# Design review: a minibinder against a Bartonella phage protein

The target is a phage protein from Bartonella.

Target sequence: MKKRKKRGRPRVVGQIREPNGRISRAKKPREPVDQLTLEMRAKRYGVSIQEAKNPLMGTYVGRLYLLEKKINQDQYDASQQYIQVLNNYRCAKGLPGAVYDEMPTSSDDREREQWVEIATDRYEAVQEVIREAQGLYRQYNLHAALQYIVIEDQPMDHLVNSLRIALNALQKYFSQQH

Starting binder sequence: SEEALRQLLALVERIYERLAPEDRELFLRYAALHIRHAEEYAGGDDEEYAEDLGYLAGHFTAFLEEARRKRAQ

Predicted starting complex, target first:
């Protein structure tokens, strides 16, 4: 087969999606999406150029919601909240790949320390939610679905049922937060 | 569970050989992740570990089938 992944960058597409998967809330100047990328999306997924411009088309989890209808909006939103929890934890620990988008940038050390504690606690709570759900659904692999589909943006259709279960558990947890 | 793990690792080797070279590194990380989580989750319960390893055989086979399907497109 001569068709190759030389077209566009499918993992990071869409001008409003940050590296951590968070949808920007601030009004930012949008970089033009590469026209070639839009054409390849339109052809690949059988959609119009206008539909290909939707930022949700840029990730597999976004396409599962928008195009394939295999997850609903609450599940999609839970996946994005999960990504943000992971990113905030990386910021709190000073880990590679962190995007410092929510960490206080002011010089108030108390504010930063409280934020770090909250970010760490949320990460630990989310991991326990996943562990508990995994124990109830042992024939599925919730950790793999989150790691490969959500974090690494790897299309793995055989993990979609596991993903739905993981996102339901996370959505329930996130809906209980204040 | 040692027997279940040995059988599963033999399956991993067979799948590895049938995968396109471009998919092999991803598969090994995928398999290692699944096995690590099954081991961690069983918490020392040998029968639970063996049962979880049995589920992994299905997941690894599904990986191969999906990977080969995508390359045939």
């Amino acid at each position: 087969m001569k068709k190759r992944k030389k077209r566009g960058r499918p993992r990071v597409v869409g001008q409003i999606r940050e590296p951590n998967g968070r949808i920007s809330r601030a009004k930012k100047p949008r970089e033009p999406v590469d026209q070639l990328t839009l054409e390849m999306r339109a052809k690949r997924y059988g959609v119009s150029i206008q539909e290909a411009k939707n930022p949700l088309m840029g990730t597999y989890v976004g396409r599962l919601y928008l195009l394939e209808k295999k997850i609903n909006q609450d599940q999609y939103d839970a996946s994005q909240q999960y990504i943000q929890v992971l990113n905030n934890y990386r910021c709190a620990k000073g880990l590679p790949g962190a995007v410092y988008d929510e960490m206080p940038t002011s010089s108030d050390d108390r504010e930063r320390e409280q934020w770090v504690e909250i970010a760490t606690d949320r990460y630990e709570a989310v991991q326990e939610v996943i562990r508990e759900a995994q124990g109830l659904y042992r024939q599925y692999n919730l950790h793999a679905a989150l790691q490969y589909i959500v974090i690494e943006d790897q299309p793995m259709d055989h993990l979609v049922n596991s993903l739905r279960i993981a996102l339901n558990a996370l959505q329930k947890y996130f809906s209980q937060q204040h | 569970s040692e027997e279940a793990l040995r059988q599963l690792l033999a399956l991993v080797e067979r799948i590895y050989e049938r995968l396109a070279p471009e998919d092999r590194e991803l598969f090994l990380r995928y398999a290692a992740l699944h096995i690590r989580h099954a081991e961690e989750y069983a918490g020392g319960d040998d029968e639970e570990y063996a049962e979880d390893l049995g589920y992994l055989a299905g997941h690894f086979t599904a990986f191969l089938e999906e990977a080969r399907r995508k390359r045939a497109q």

All structures and binding changes described here are computed predictions, not measurements.

## Glutamate 66 to leucine

In the starting design, the first baseline, binder Glu66 on helix 3 touches target Met156 and Asp157. It hydrogen bonds to the backbone of Asp157 and His158, and to the His158 side chain. Once leucine takes its place, binding is expected to decrease sharply. The mutant cannot be placed reliably on the target, probably because a hydrocarbon side chain can make none of those hydrogen bonds.

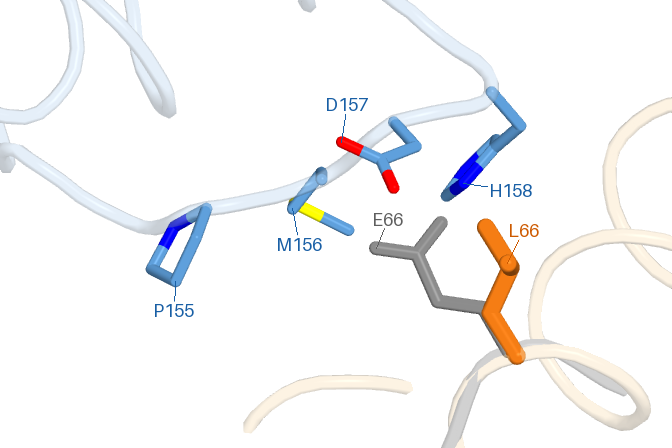
Glutamate 66 to leucine, with the old side chain in gray, the new one in orange and target Pro155, Met156, Asp157 and His158 in blue. Only one of the repeated predictions is pictured each time, with dashes for its possible hydrogen bonds; the text counts only contacts that most of the models share.

## Tyrosine 41 to aspartate

Binder Tyr41, on helix 2, lies against target Arg131 and Gln134 and hydrogen bonds to the Arg131 backbone. Our calculations indicate that aspartate here strongly disfavors complex formation. No dependable binding mode emerges. A short, charged side chain likely cannot cover the surface that the ring does, even with an arginine nearby.

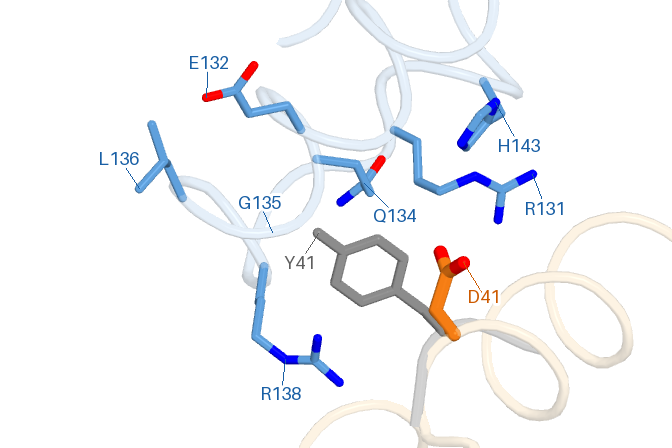
Tyrosine 41 to aspartate, overlaid on the baseline pose near target Arg131, Gln134 and Gly135.

## Lysine 70 to leucine

Near the end of helix 3, binder Lys70 hydrogen bonds to the backbone of target Pro155. With leucine there, predicted affinity falls steeply. The arrangement of the complex becomes uncertain, which suggests that lysine's long reach and terminal amine help secure this end of the helix.

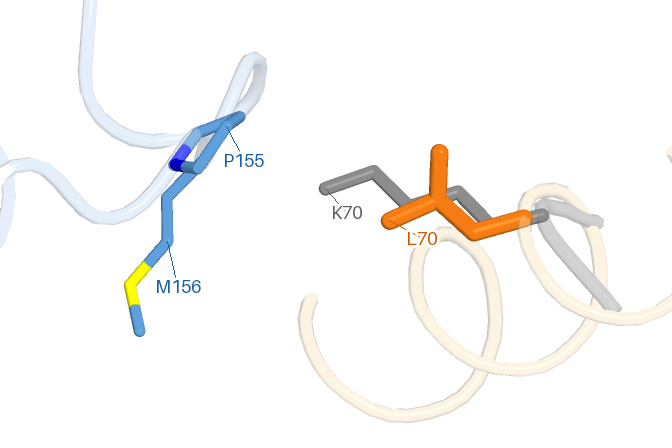
Lysine 70 to leucine, overlaid on the baseline pose beside target Pro155 and Met156.

## Tyrosine 30 to tryptophan

Binder Tyr30, on helix 2, nestles among target Tyr148, Met156 and His158, with a hydrogen bond to His158 and a backbone hydrogen bond to Tyr148. Put simply, tryptophan is predicted to make the binder stick far less tightly. Its contacts cannot be assigned with confidence. The larger ring may fit poorly here, and it lacks tyrosine's hydroxyl.

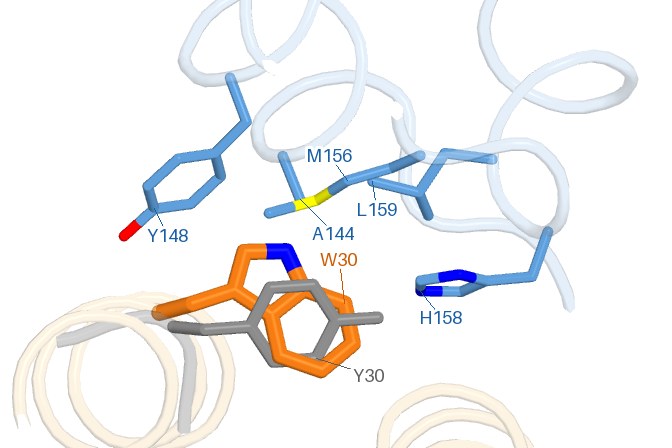
Tyrosine 30 to tryptophan, overlaid on the baseline pose among target Tyr148, Met156 and His158.

## Glutamate 48 to aspartate

Binder Glu48, on helix 3, rests against target Arg138 and forms a salt bridge with it. Once it is shortened to aspartate, binding is expected to increase relative to the baseline. Asp48 keeps both interactions and adds a backbone hydrogen bond to Arg138, so the shorter acid may hold the arginine in a more favorable position. The mutation joins the baseline.

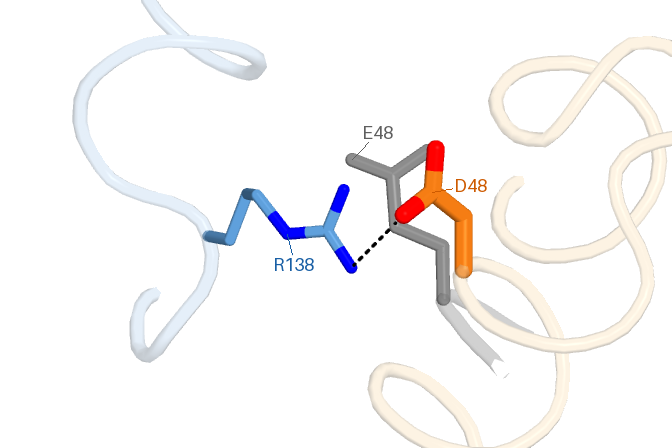
Glutamate 48 to aspartate, beside target Arg138.

## Leucine 26 to isoleucine

On helix 2, binder Leu26 makes nonpolar contact with target Tyr148 and Met156. Our calculations indicate that isoleucine disfavors complex formation. The mutant has no well-defined position on the target. Since the two residues are the same size, shape is the likely cause: isoleucine branches closer to the backbone and suits a helix less well.

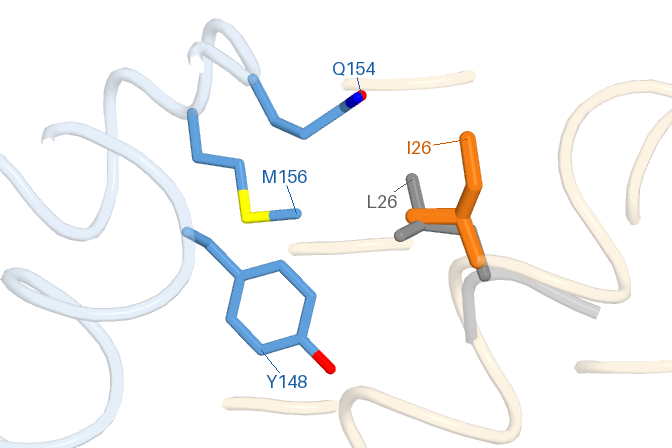
Leucine 26 to isoleucine, with target Tyr148, Gln154 and Met156.

## Leucine 33 to phenylalanine

Binder Leu33, midway along helix 2, sits against Ala144, Gln147 and Tyr148 on a target helix. With phenylalanine, predicted affinity rises. The ring keeps those neighbors and also reaches target His143, while binder Tyr41 gains a hydrogen bond to the backbone of target Gly135. A broader side chain probably covers this helical face more fully. Phe33 is carried forward with Asp48.

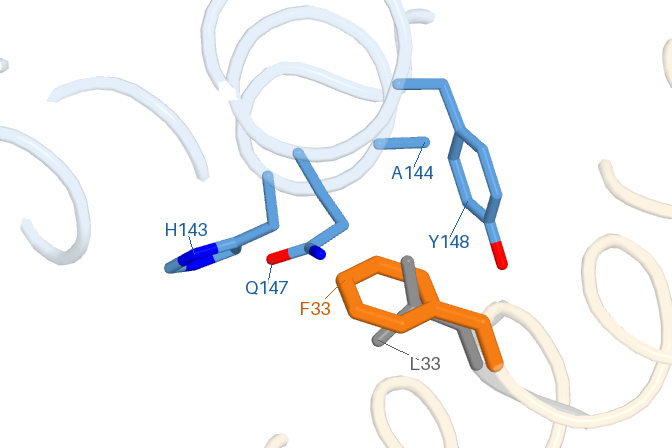
Leucine 33 to phenylalanine, with target His143, Ala144, Gln147 and Tyr148.

## Alanine 62 to histidine

Binder Ala62, on helix 3, touches target His158. Put simply, histidine at this position is expected to loosen the binder's hold greatly. His62 still touches His158, so the contacts alone do not explain the loss. One possibility is that the added ring crowds a target residue already surrounded by binder Tyr30, Phe63 and Glu66.

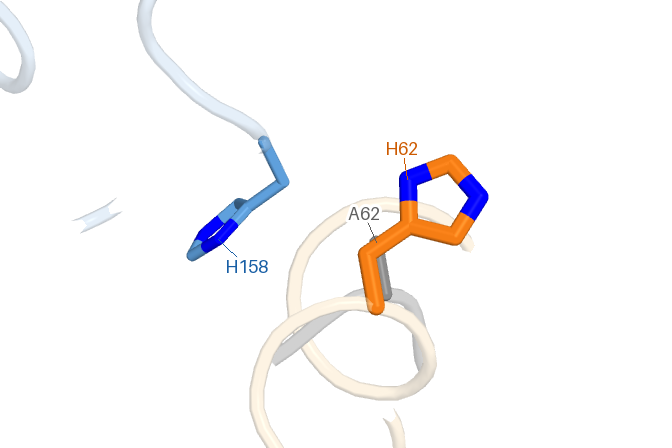
Alanine 62 to histidine, next to target His158.

## Glutamate 51 to glutamine

In the current baseline, binder Glu51 on helix 3 forms a salt bridge with target Arg138. Once glutamine removes that charge, binding is expected to stay about level. Gln51 makes no consistent contact with the target, and binder Asp48 loses its backbone hydrogen bond to Arg138. Binder Asp48 and Asp52 probably supply enough negative charge for the arginine. The baseline keeps Glu51.

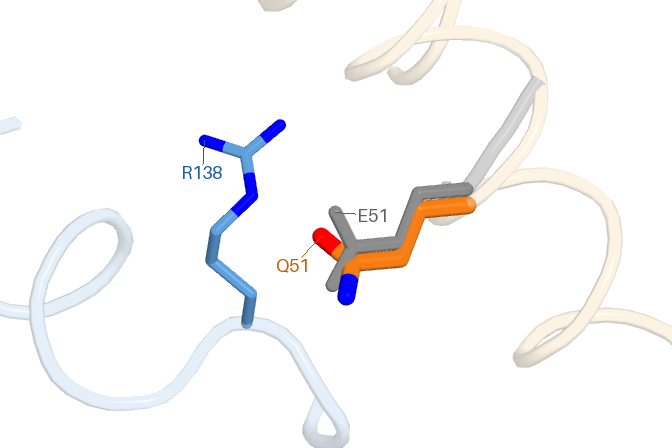
Glutamate 51 to glutamine, near target Arg138.

## Tyrosine 55 to leucine

Binder Tyr55, on helix 3, leans on Arg138 and Gln139 in a target loop. Our calculations indicate that leucine is roughly neutral toward complex formation. Leu55 meets the same residues, suggesting that nonpolar bulk is sufficient here without a ring or hydroxyl. Tyr55 stays in the baseline.

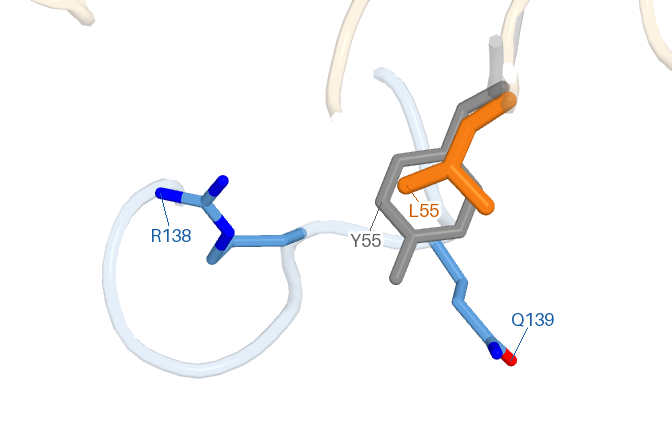
Tyrosine 55 to leucine, with target Arg138 and Gln139.

## Tyrosine 41 to phenylalanine

Binder Tyr41 now lies along target Arg131, Gln134 and Gly135 and hydrogen bonds to the Gly135 backbone. With phenylalanine, predicted affinity stays about where it was. Phe41 covers the same residues without that bond, and the hydrogen bond from binder His34 to target Asn141 also disappears. Taken with the aspartate mutant, this suggests that the ring matters more than the hydroxyl. The baseline retains Tyr41.

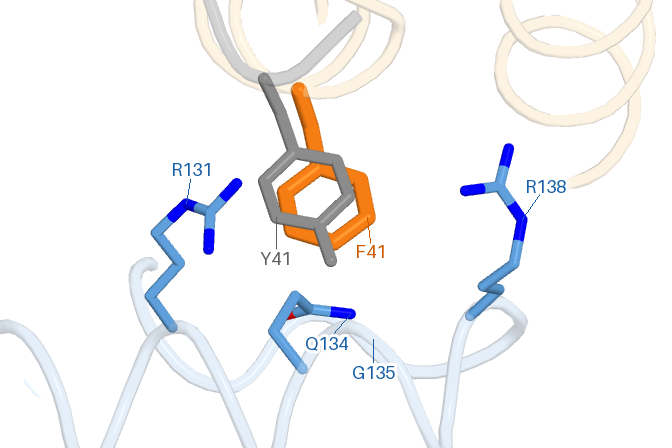
Tyrosine 41 to phenylalanine, with target Arg131, Gln134, Gly135 and Arg138.

## Glutamate 66 to aspartate

Binder Glu66 still touches target Met156 and Asp157 and hydrogen bonds to Asp157 and His158. Once aspartate replaces it, binding is expected to decrease. Asp66 keeps the hydrogen bonds, but rests against His158 in place of Met156 and Asp157, with its charge close to that of Asp157. Lost packing and repulsion are plausible costs, and the surviving bonds may explain why the penalty is milder than for leucine.

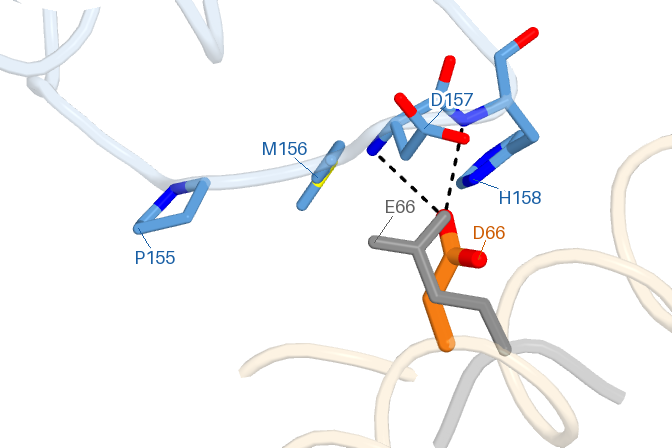
Glutamate 66 to aspartate, with target Pro155, Met156, Asp157 and His158.

## Phenylalanine 33 to threonine

Binder Phe33 spans target His143, Ala144, Gln147 and Tyr148. Our calculations indicate that threonine disfavors complex formation. Thr33 only grazes Tyr148 and loses the other contacts. Both leucine and threonine trail phenylalanine, consistent with a site that rewards broad nonpolar coverage.

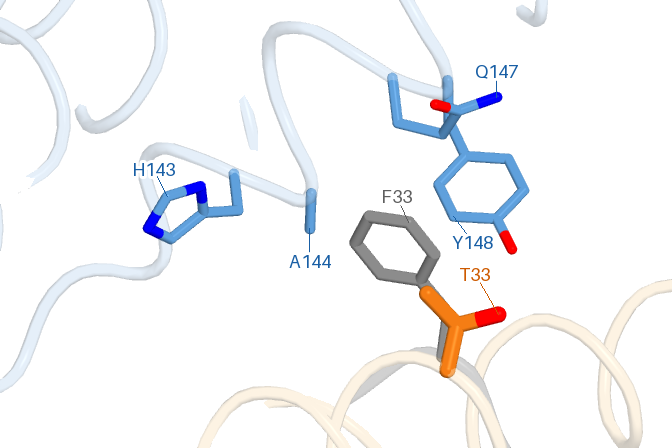
Phenylalanine 33 to threonine, with target His143, Ala144, Gln147 and Tyr148.

## Tyrosine 30 to valine

Binder Tyr30 contacts target Tyr148, Met156 and His158, hydrogen bonding to His158 and, through the backbone, to Tyr148. With valine, predicted affinity falls a long way. The calculations settle on no trustworthy complex, and valine is probably too short to bridge these residues. Since tryptophan also fares badly, the site appears to need tyrosine's particular shape, its hydroxyl, or both.

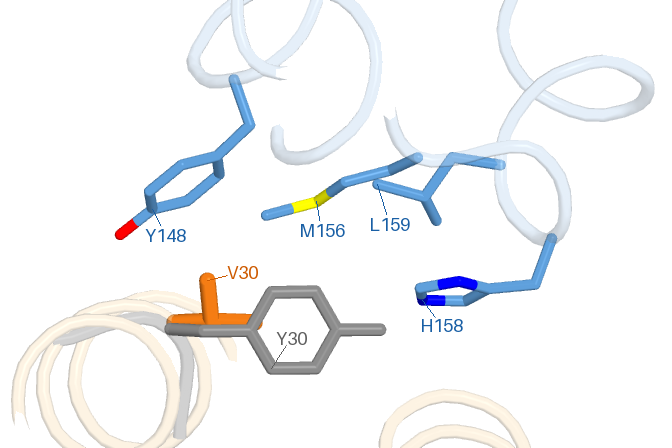
Tyrosine 30 to valine, overlaid on the baseline pose among target Tyr148, Met156, His158 and Leu159.

## Histidine 59 to leucine

Binder His59, on helix 3, hydrogen bonds to the backbone of target Gln139 and touches Tyr140 and Asn141 in the same loop. Put simply, leucine is predicted to make the binder stick much less tightly. Leu59 keeps only the Asn141 contact, while binder Tyr30 picks up target Leu159 but loses its backbone hydrogen bond to Tyr148. The loop backbone likely needs a polar partner, whose removal may also shift the neighboring interface.

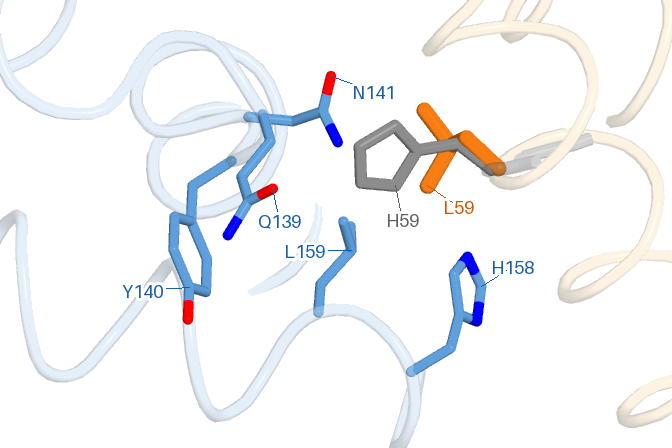
Histidine 59 to leucine, with target Gln139, Tyr140 and Asn141.

## Histidine 34 to serine

Binder His34, on helix 2, touches target Asn141 and Ala144 and hydrogen bonds to Asn141. Once serine is substituted, binding is expected to increase greatly. Ser34 keeps a hydrogen bond to Asn141, and binder Tyr30 gains contact with target Ala144 and Leu159. The smaller residue may let the helix settle closer around Tyr30. Any such benefit apparently outweighs binder Leu26 losing target Met156 and binder Glu66 approaching the like charge of target Asp157. Ser34 joins the baseline.

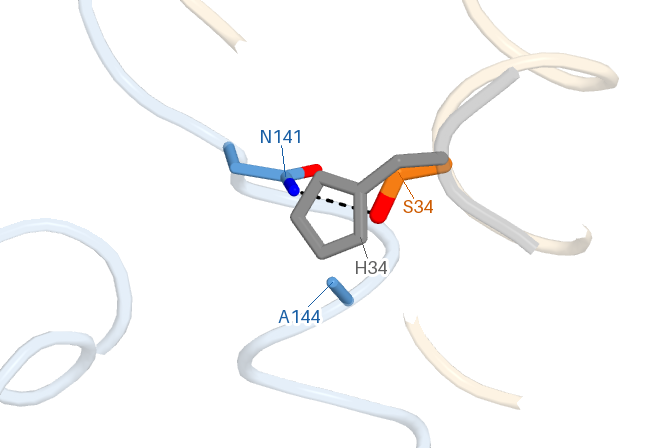
Histidine 34 to serine, with target Asn141 and Ala144.

## The design with Phe33, Ser34 and Asp48

The best design in the series combines leucine 33 to phenylalanine, histidine 34 to serine and glutamate 48 to aspartate. It is predicted to bind far better than the starting design, and its interface is modelled with confidence.

Final binder sequence: SEEALRQLLALVERIYERLAPEDRELFLRYAAFSIRHAEEYAGGDDEDYAEDLGYLAGHFTAFLEEARRKRAQ

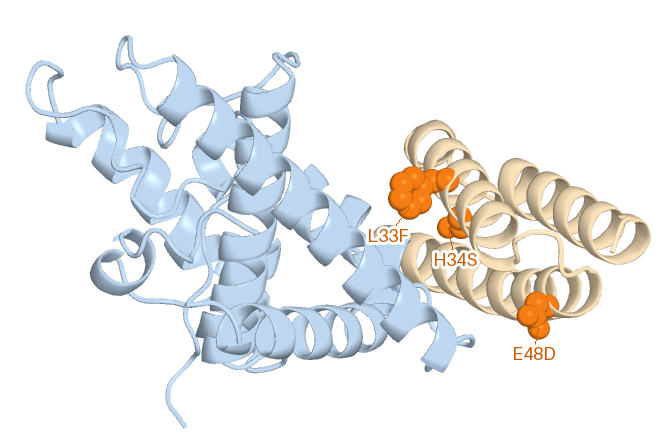
The whole final complex, with the target in pale blue, the binder in pale orange and the side chains of Phe33, Ser34 and Asp48 as orange spheres.

## What this target wants from a binder

On binder helix 2, the predictions favor well-fitted rings and nonpolar side chains: leucine at 26 against target Tyr148, tyrosine at 30 between Tyr148 and His158, phenylalanine at 33 over the face from His143 to Tyr148, and tyrosine or phenylalanine at 41 near Arg131. At 34 they favor a small hydrogen-bonding partner for target Asn141, with serine giving the largest predicted gain.

On helix 3, they favor polar side chains that reach the target's backbone: histidine at 59, glutamate at 66 and lysine at 70. Target Arg138 is best met by acids, with aspartate preferred at 48, although the charge at 51 appears dispensable and leucine serves about as well as tyrosine at 55. Binder Arg29, His37, Asp52 and Phe63 also contact the target, but no mutant tests their importance.

The predictions argue against leucine at 59, 66 or 70, a shorter acid at 66, aspartate at 41, and extra bulk at 30 or 62. They also disfavor the side chains branched near the backbone that are tried at 26, 30 and 33, where reach and shape both seem to count.